Q: The target is small ribosomal subunit protein bS6 from a Clostridiales bacterium: MSTGYIIISAENAVLGFRNERKPNLSKRRYNMNKYELMYIISCDTAEEKREELIKKFSSYVEAKGGVVEGIDKIGMKKLAYPINFKNEGFYVLMNIQLNPAEVDAMAKLMNITEGIVRQLFVRKEA

The starting binder is a nanobody, numbered sequentially along its chain: DVQLQESGGGLVQAGGSLRLSCAASGSIIGFLYVGWWRQAPGKEREFVARIIGPAARSLADSVKGRFTISIDSAENTLALQMNRLKPEDTAVYYCFAWGVGGYWGQGTQVTVSS

All structures and binding effects here are computed, not measured.

Evaluate the effect of p.Ile52Pro/p.Phe96Leu on the binder's affinity for the target.

A: Predicted affinity falls sharply. In the template, the best design so far, binder Ile52 in CDR2 rests on target Met38 and Leu93, and binder Phe96 in CDR3 on target Ile6, Ile8 and Leu120. Proline constrains the backbone and leucine is smaller than phenylalanine, so either could loosen these hydrophobic contacts. The variant has no reliable pose to inspect.

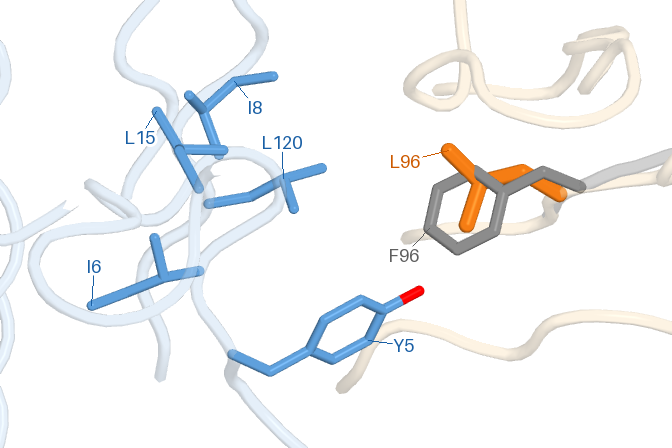
Close-up of p.Phe96Leu with target Ile6, Ile8 and Leu120; old side chains are gray, new ones orange and target residues blue. Throughout, dashed lines are the polar contacts of just the one model drawn; only those that persist from model to model count as bonds in the text.

Q: Would you expect p.Ile52Thr/p.Gly99Asn to destabilise the complex?

A: Yes, it is likely much less stable, and no dependable binding mode emerges. Threonine brings a hydroxyl to a position facing greasy target side chains. Binder Gly99, in CDR3, only grazes target Ile40 and Tyr91. The two effects cannot be separated.

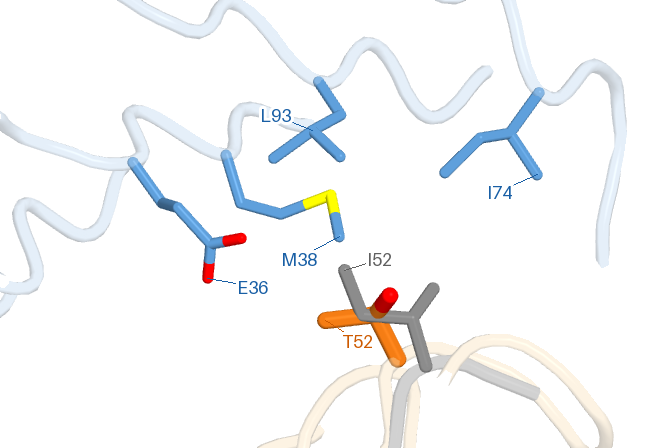
Position 52 in p.Ile52Thr, overlaid on the template's pose, with target Met38 and Leu93.

Q: How does p.Tyr33Arg/p.Val100Ala stack up against the template?

A: Far behind in predicted binding, with its placement uncertain. Binder Tyr33 in CDR1 hydrogen-bonds to target Glu36 and lies against Leu120 and Val122, a double role arginine may fill poorly. Binder Val100 in CDR3 contacts target Leu79, Tyr81, Ile83 and Arg118, and alanine offers less surface.

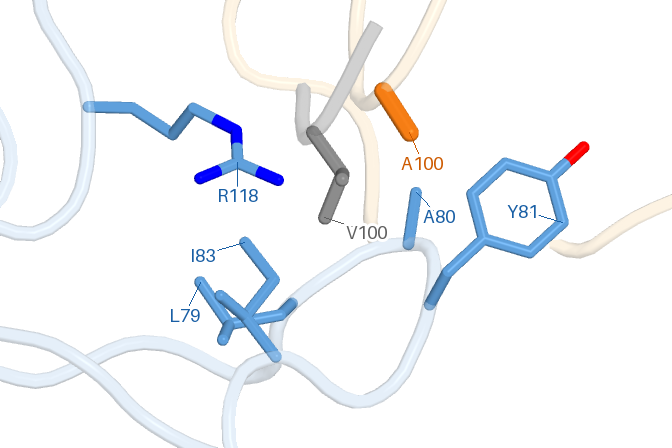
The p.Val100Ala site with target Leu79, Tyr81, Ile83 and Arg118.

Q: After p.Phe31Lys/p.Val100Asn, does the binder bind more or less avidly?

A: Less avidly, the prediction suggests. Lysine gives up the contact that CDR1's Phe31 makes with target Ala80. Binder Asn100 keeps the backbone hydrogen bond to target Arg118 but loses Leu79, and binder Trp98 parts from target Tyr91. Reduced hydrophobic contact is a plausible cause.

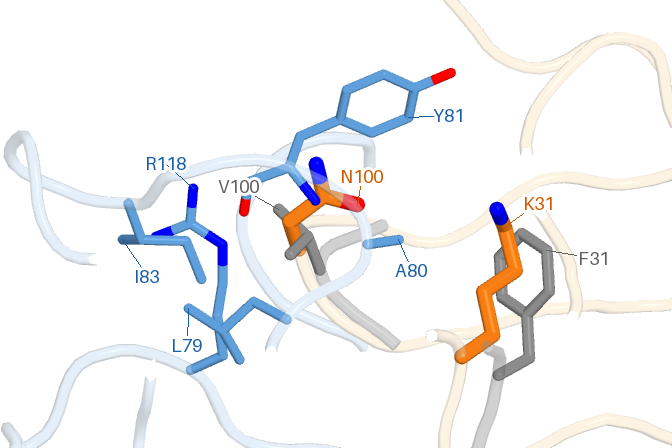
Close-up of p.Phe31Lys/p.Val100Asn with target Leu79, Ala80 and Arg118.

Q: p.Phe31Pro/p.Gly102Glu: good idea or bad idea for binding?

A: Bad idea; predicted binding drops. Proline only skims target Ala80, where phenylalanine sat firmly. Glutamate, replacing a CDR3 glycine with no lasting contact, just brushes target Thr3. The binder shifts, and its Trp98 again loses target Tyr91.

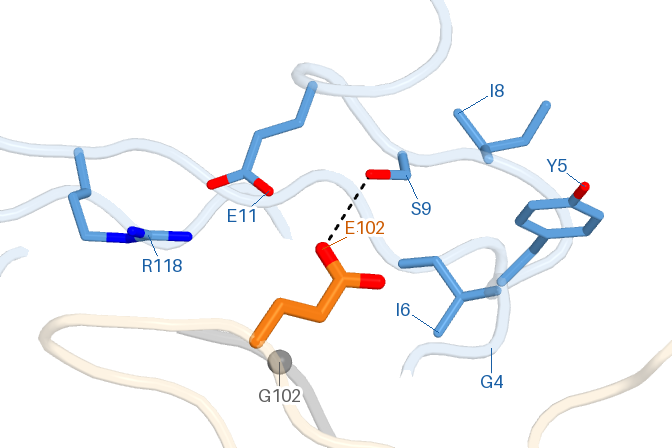
The p.Gly102Glu site with target Gly4, Tyr5 and Ile6.

Q: Evaluate the effect of p.Arg50Ser/p.Phe96Leu on affinity.

A: Computed affinity decreases greatly, and the pose becomes unreliable. Binder Arg50 in CDR2 forms a salt bridge with target Glu36, though it also sits near the like-charged Lys124. Serine cannot replace that bridge, and leucine again shrinks a hydrophobic contact.

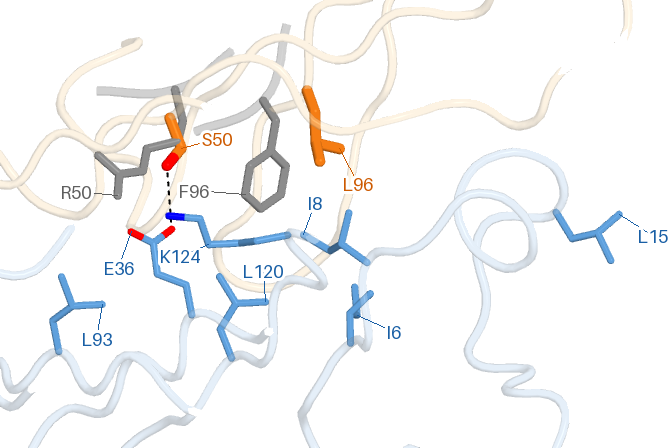
Close-up of p.Arg50Ser/p.Phe96Leu with target Glu36, Leu120 and Lys124.

Q: Would you expect p.Arg50Phe/p.Phe96Ala to destabilise the complex?

A: Yes, severely, according to the prediction, which settles on no clear pose. Phenylalanine offers target Glu36 no charge, and alanine removes the ring that meets target Leu120. Both binder positions may matter, but neither is tested alone.

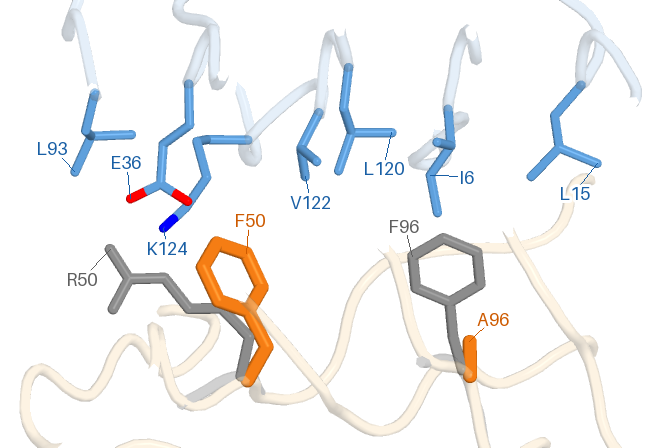
The p.Arg50Phe/p.Phe96Ala variant, overlaid on the template's pose, with target Glu36 and Leu120.

Q: How does p.Leu32Ile/p.Pro54Asp compare with the template?

A: It comes out ahead in predicted binding and becomes the template. Binder Leu32 in CDR1 touches target Met38, Ile74 and Tyr91; in a shifted pose, isoleucine keeps Tyr91 and trades the others for Lys77. CDR2 position 54 makes no lasting contact before or after. The contacts do not clearly explain the gain.

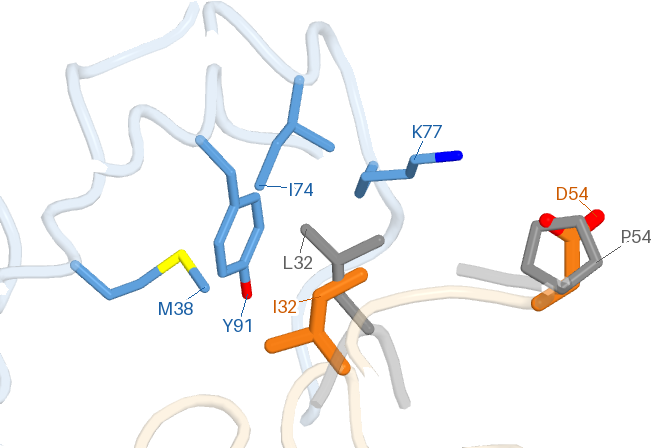
Close-up of p.Leu32Ile/p.Pro54Asp with target Met38, Ile74, Lys77 and Tyr91.

Q: With p.Gly99Asn/p.Val100Ala, is binding more or less avid?

A: Much more avid in the prediction, so both replacements carry forward. Binder Gly99 offers only a backbone hydrogen bond to target Tyr91. Asparagine hydrogen-bonds to Tyr91 and the target's Lys78 backbone, and nestles against Leu79 and Ala80. Binder Ala100 keeps target Arg118 but releases Leu79, perhaps making room as the pose moves. Each replacement appeared earlier in a losing pair, so context evidently matters.

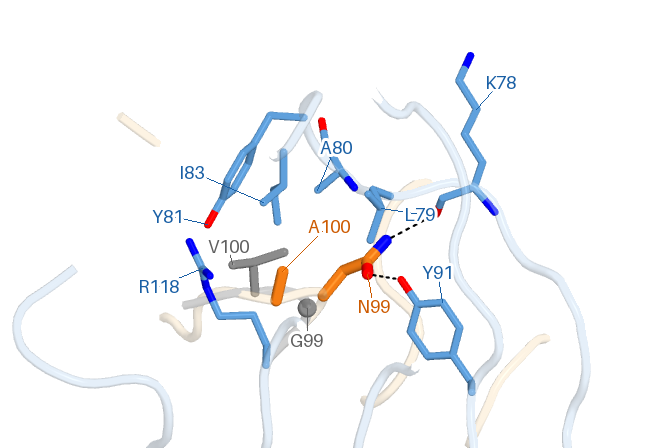
The p.Gly99Asn/p.Val100Ala sites with target Lys78, Leu79, Tyr91 and Arg118.

Q: Is p.Gly30Phe/p.Asn99Phe a good or bad idea for binding?

A: A bad one; modelled binding drops steeply. The new CDR1 ring at position 30 reaches target Ala80, and binder Phe99 lies against target Leu79, Ala80 and Tyr81. However, the hydrogen bonds to target Lys78 and Tyr91 vanish, and added hydrophobic surface apparently does not compensate.

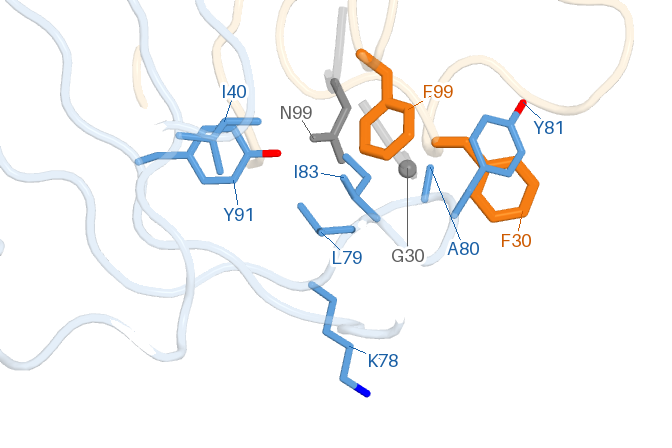
Close-up of p.Gly30Phe/p.Asn99Phe with target Lys78, Ala80 and Tyr91.

Q: Evaluate the effect of p.Ile52Val/p.Gly101Ala on affinity.

A: Predicted affinity increases, making this the template. Binder Val52 retains target Met38 and Leu93 and adds Ile74 as the pose adjusts. In CDR3, alanine's methyl turns a glancing touch on target Tyr81 into a proper contact, while binder Tyr33 regains target Met38. Either replacement could contribute to the apparently snugger fit.

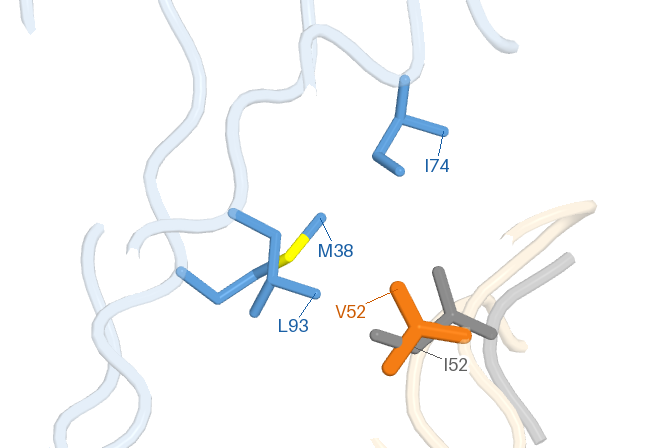
The p.Ile52Val site with target Met38, Ile74 and Leu93.

Q: Would you expect p.Asn99Ser/p.Ala101Gly to destabilise the complex?

A: Yes, probably by a lot. Serine still hydrogen-bonds to target Tyr91, but seems too short for the Lys78 backbone and loses Leu79 and Ala80. Glycine lets most of the contact with target Tyr81 go. Binder Trp98 picks up target Arg118 and Gln119 in the shifted pose, without rescuing the result.

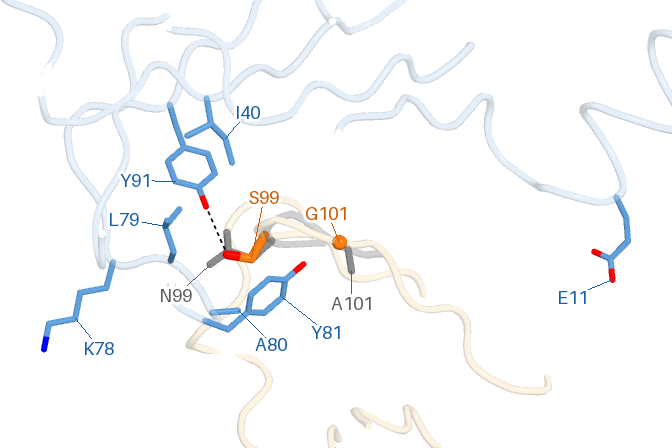
Close-up of p.Asn99Ser/p.Ala101Gly with target Lys78, Tyr81 and Tyr91.

Q: Where does p.Ile32Lys/p.Ala55Ile stand against the template?

A: Far behind it, as computed. Binder Lys32 keeps target Lys77 and Tyr91, but places one positive charge near another. In CDR2, isoleucine loses alanine's faint touch on target Ile74. Binder Val52 also loses target Met38 and Ile74, and binder Ser58 its hydrogen bond to target Lys124, suggesting a dislodged CDR2.

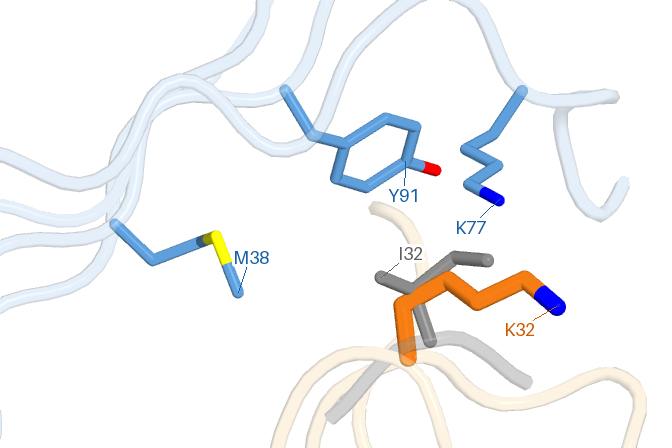
The p.Ile32Lys site with target Met38, Lys77 and Tyr91.

Q: After p.Val52Asp/p.Ser58Asn, does the binder hold on more or less avidly?

A: Far less avidly, the model indicates. Aspartate abandons the target's Met38, Ile74 and Leu93 patch and sits near the similarly negative Asp72. Binder Asn58 in CDR2 keeps the hydrogen bond to target Lys124 and adds one to Glu36, so the charge at position 52 is the likelier culprit.

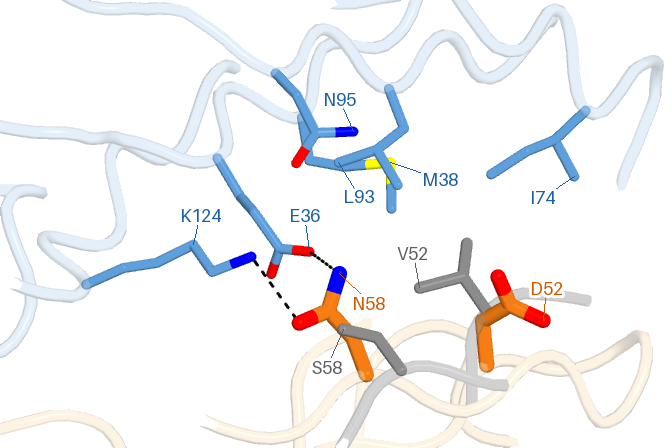
Close-up of p.Val52Asp/p.Ser58Asn with target Glu36, Met38, Leu93 and Lys124.

Q: p.Ala100Asp/p.Ala101Gly: good or bad for binding?

A: Bad; expected binding falls a long way. In this template both alanines touch target Tyr81. Aspartate keeps that contact and hydrogen-bonds to the target's Ala80 backbone, while glycine loses Tyr81. The pose moves, and binder Asn99 loses target Leu79 and its bond to the Lys78 backbone, which may outweigh the new bond.

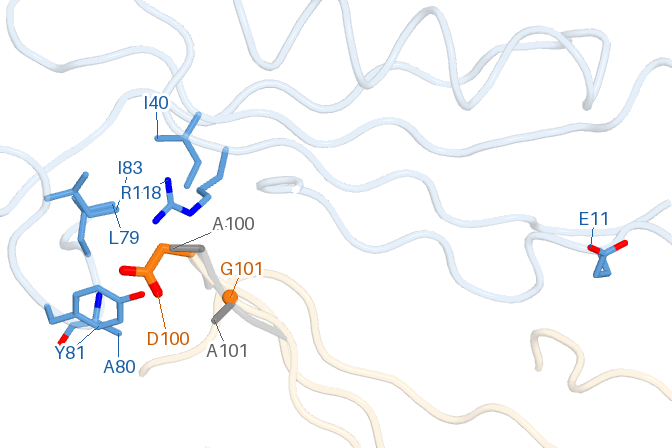
The p.Ala100Asp/p.Ala101Gly sites with target Leu79, Ala80 and Tyr81.

Q: Evaluate the effect of p.Arg50Val/p.Val52Tyr on affinity.

A: Affinity is predicted to decrease. Valine forfeits the salt bridge to target Glu36, and tyrosine keeps target Ile74 and Leu93 but not Met38. Binder Asp54 gains a salt bridge with target Lys77, and binder Ser58 a hydrogen bond to target Glu36, which may soften the loss.

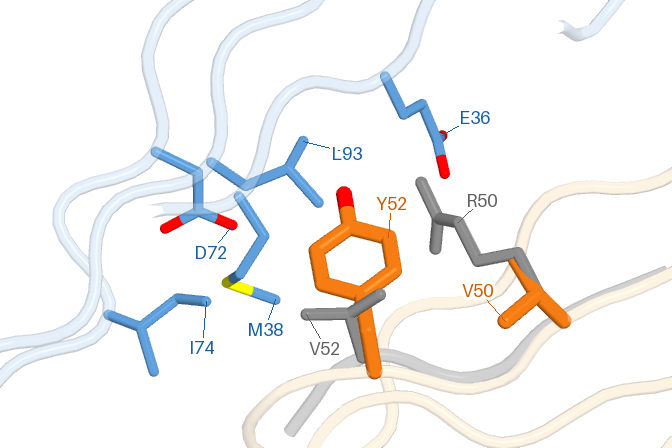
Close-up of p.Arg50Val/p.Val52Tyr with target Glu36, Met38, Ile74 and Leu93.

Q: Would you expect p.Tyr33Glu/p.Asn99Tyr to destabilise the complex?

A: Yes, it is likely greatly destabilised, with no trustworthy pose. Glutamate would put negative charge by target Glu36 and remove a ring touching Met38, Leu120 and Val122. Tyrosine is probably too bulky to reproduce the hydrogen bonds of binder Asn99.

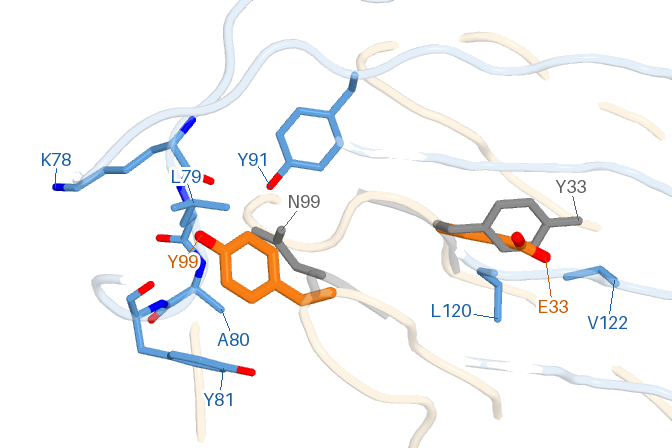
The p.Tyr33Glu/p.Asn99Tyr variant, overlaid on the template's pose, with target Lys78, Tyr91 and Val122.

Q: How does p.Ser58Thr/p.Ala100Pro stack up against the template?

A: Behind it in predicted binding. Threonine loses serine's hydrogen bond to target Lys124. Proline extends position 100's contacts from target Tyr81 to Leu79, Ile83 and Arg118, but may constrain the loop unfavourably. Either could account for the decline.

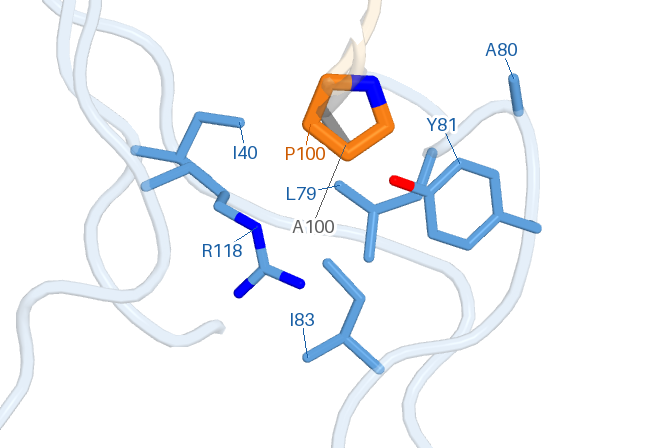
The p.Ala100Pro site with target Leu79, Tyr81, Ile83 and Arg118.

Q: Which design is best overall?

A: The template carrying p.Leu32Ile/p.Ile52Val/p.Pro54Asp/p.Gly99Asn/p.Val100Ala/p.Gly101Ala, with a confidently modelled interface and far better predicted binding than the start: DVQLQESGGGLVQAGGSLRLSCAASGSIIGFIYVGWWRQAPGKEREFVARIVGDAARSLADSVKGRFTISIDSAENTLALQMNRLKPEDTAVYYCFAWNAAGYWGQGTQVTVSS

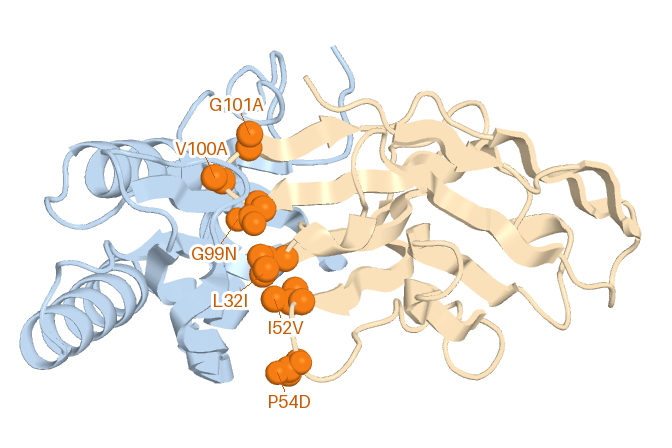
The whole final complex, with the target pale blue, the binder pale orange and side chains that differ from the start as orange spheres.

Q: What does this target want from a binder?

A: The predictions favor hydrophobic cover for its strands. Binder Trp98 meets target Met38, Ile40, Tyr91 and Leu120; binder Phe96 meets target Ile7 and Leu120; and a compact valine at 52 suits target Met38, Ile74 and Leu93. Binder Ile32 rests on target Lys77 and Tyr91, while framework Trp37, Phe47 and Trp104 extend the interface.

They also favor well-placed polar partners: binder Tyr33 and Arg50 for target Glu36, binder Ser58 for target Lys124, and binder Asn99 for target Tyr91 and the Lys78 backbone. Alanines at binder positions 100 and 101 fit against target Tyr81.

They disfavor charged replacements at binder positions 32, 33, 52 and 100, losing Arg50, shrinking Phe96, and swapping Asn99 for serine or an aromatic ring. Because every step pairs two replacements, these preferences for individual positions remain inferences.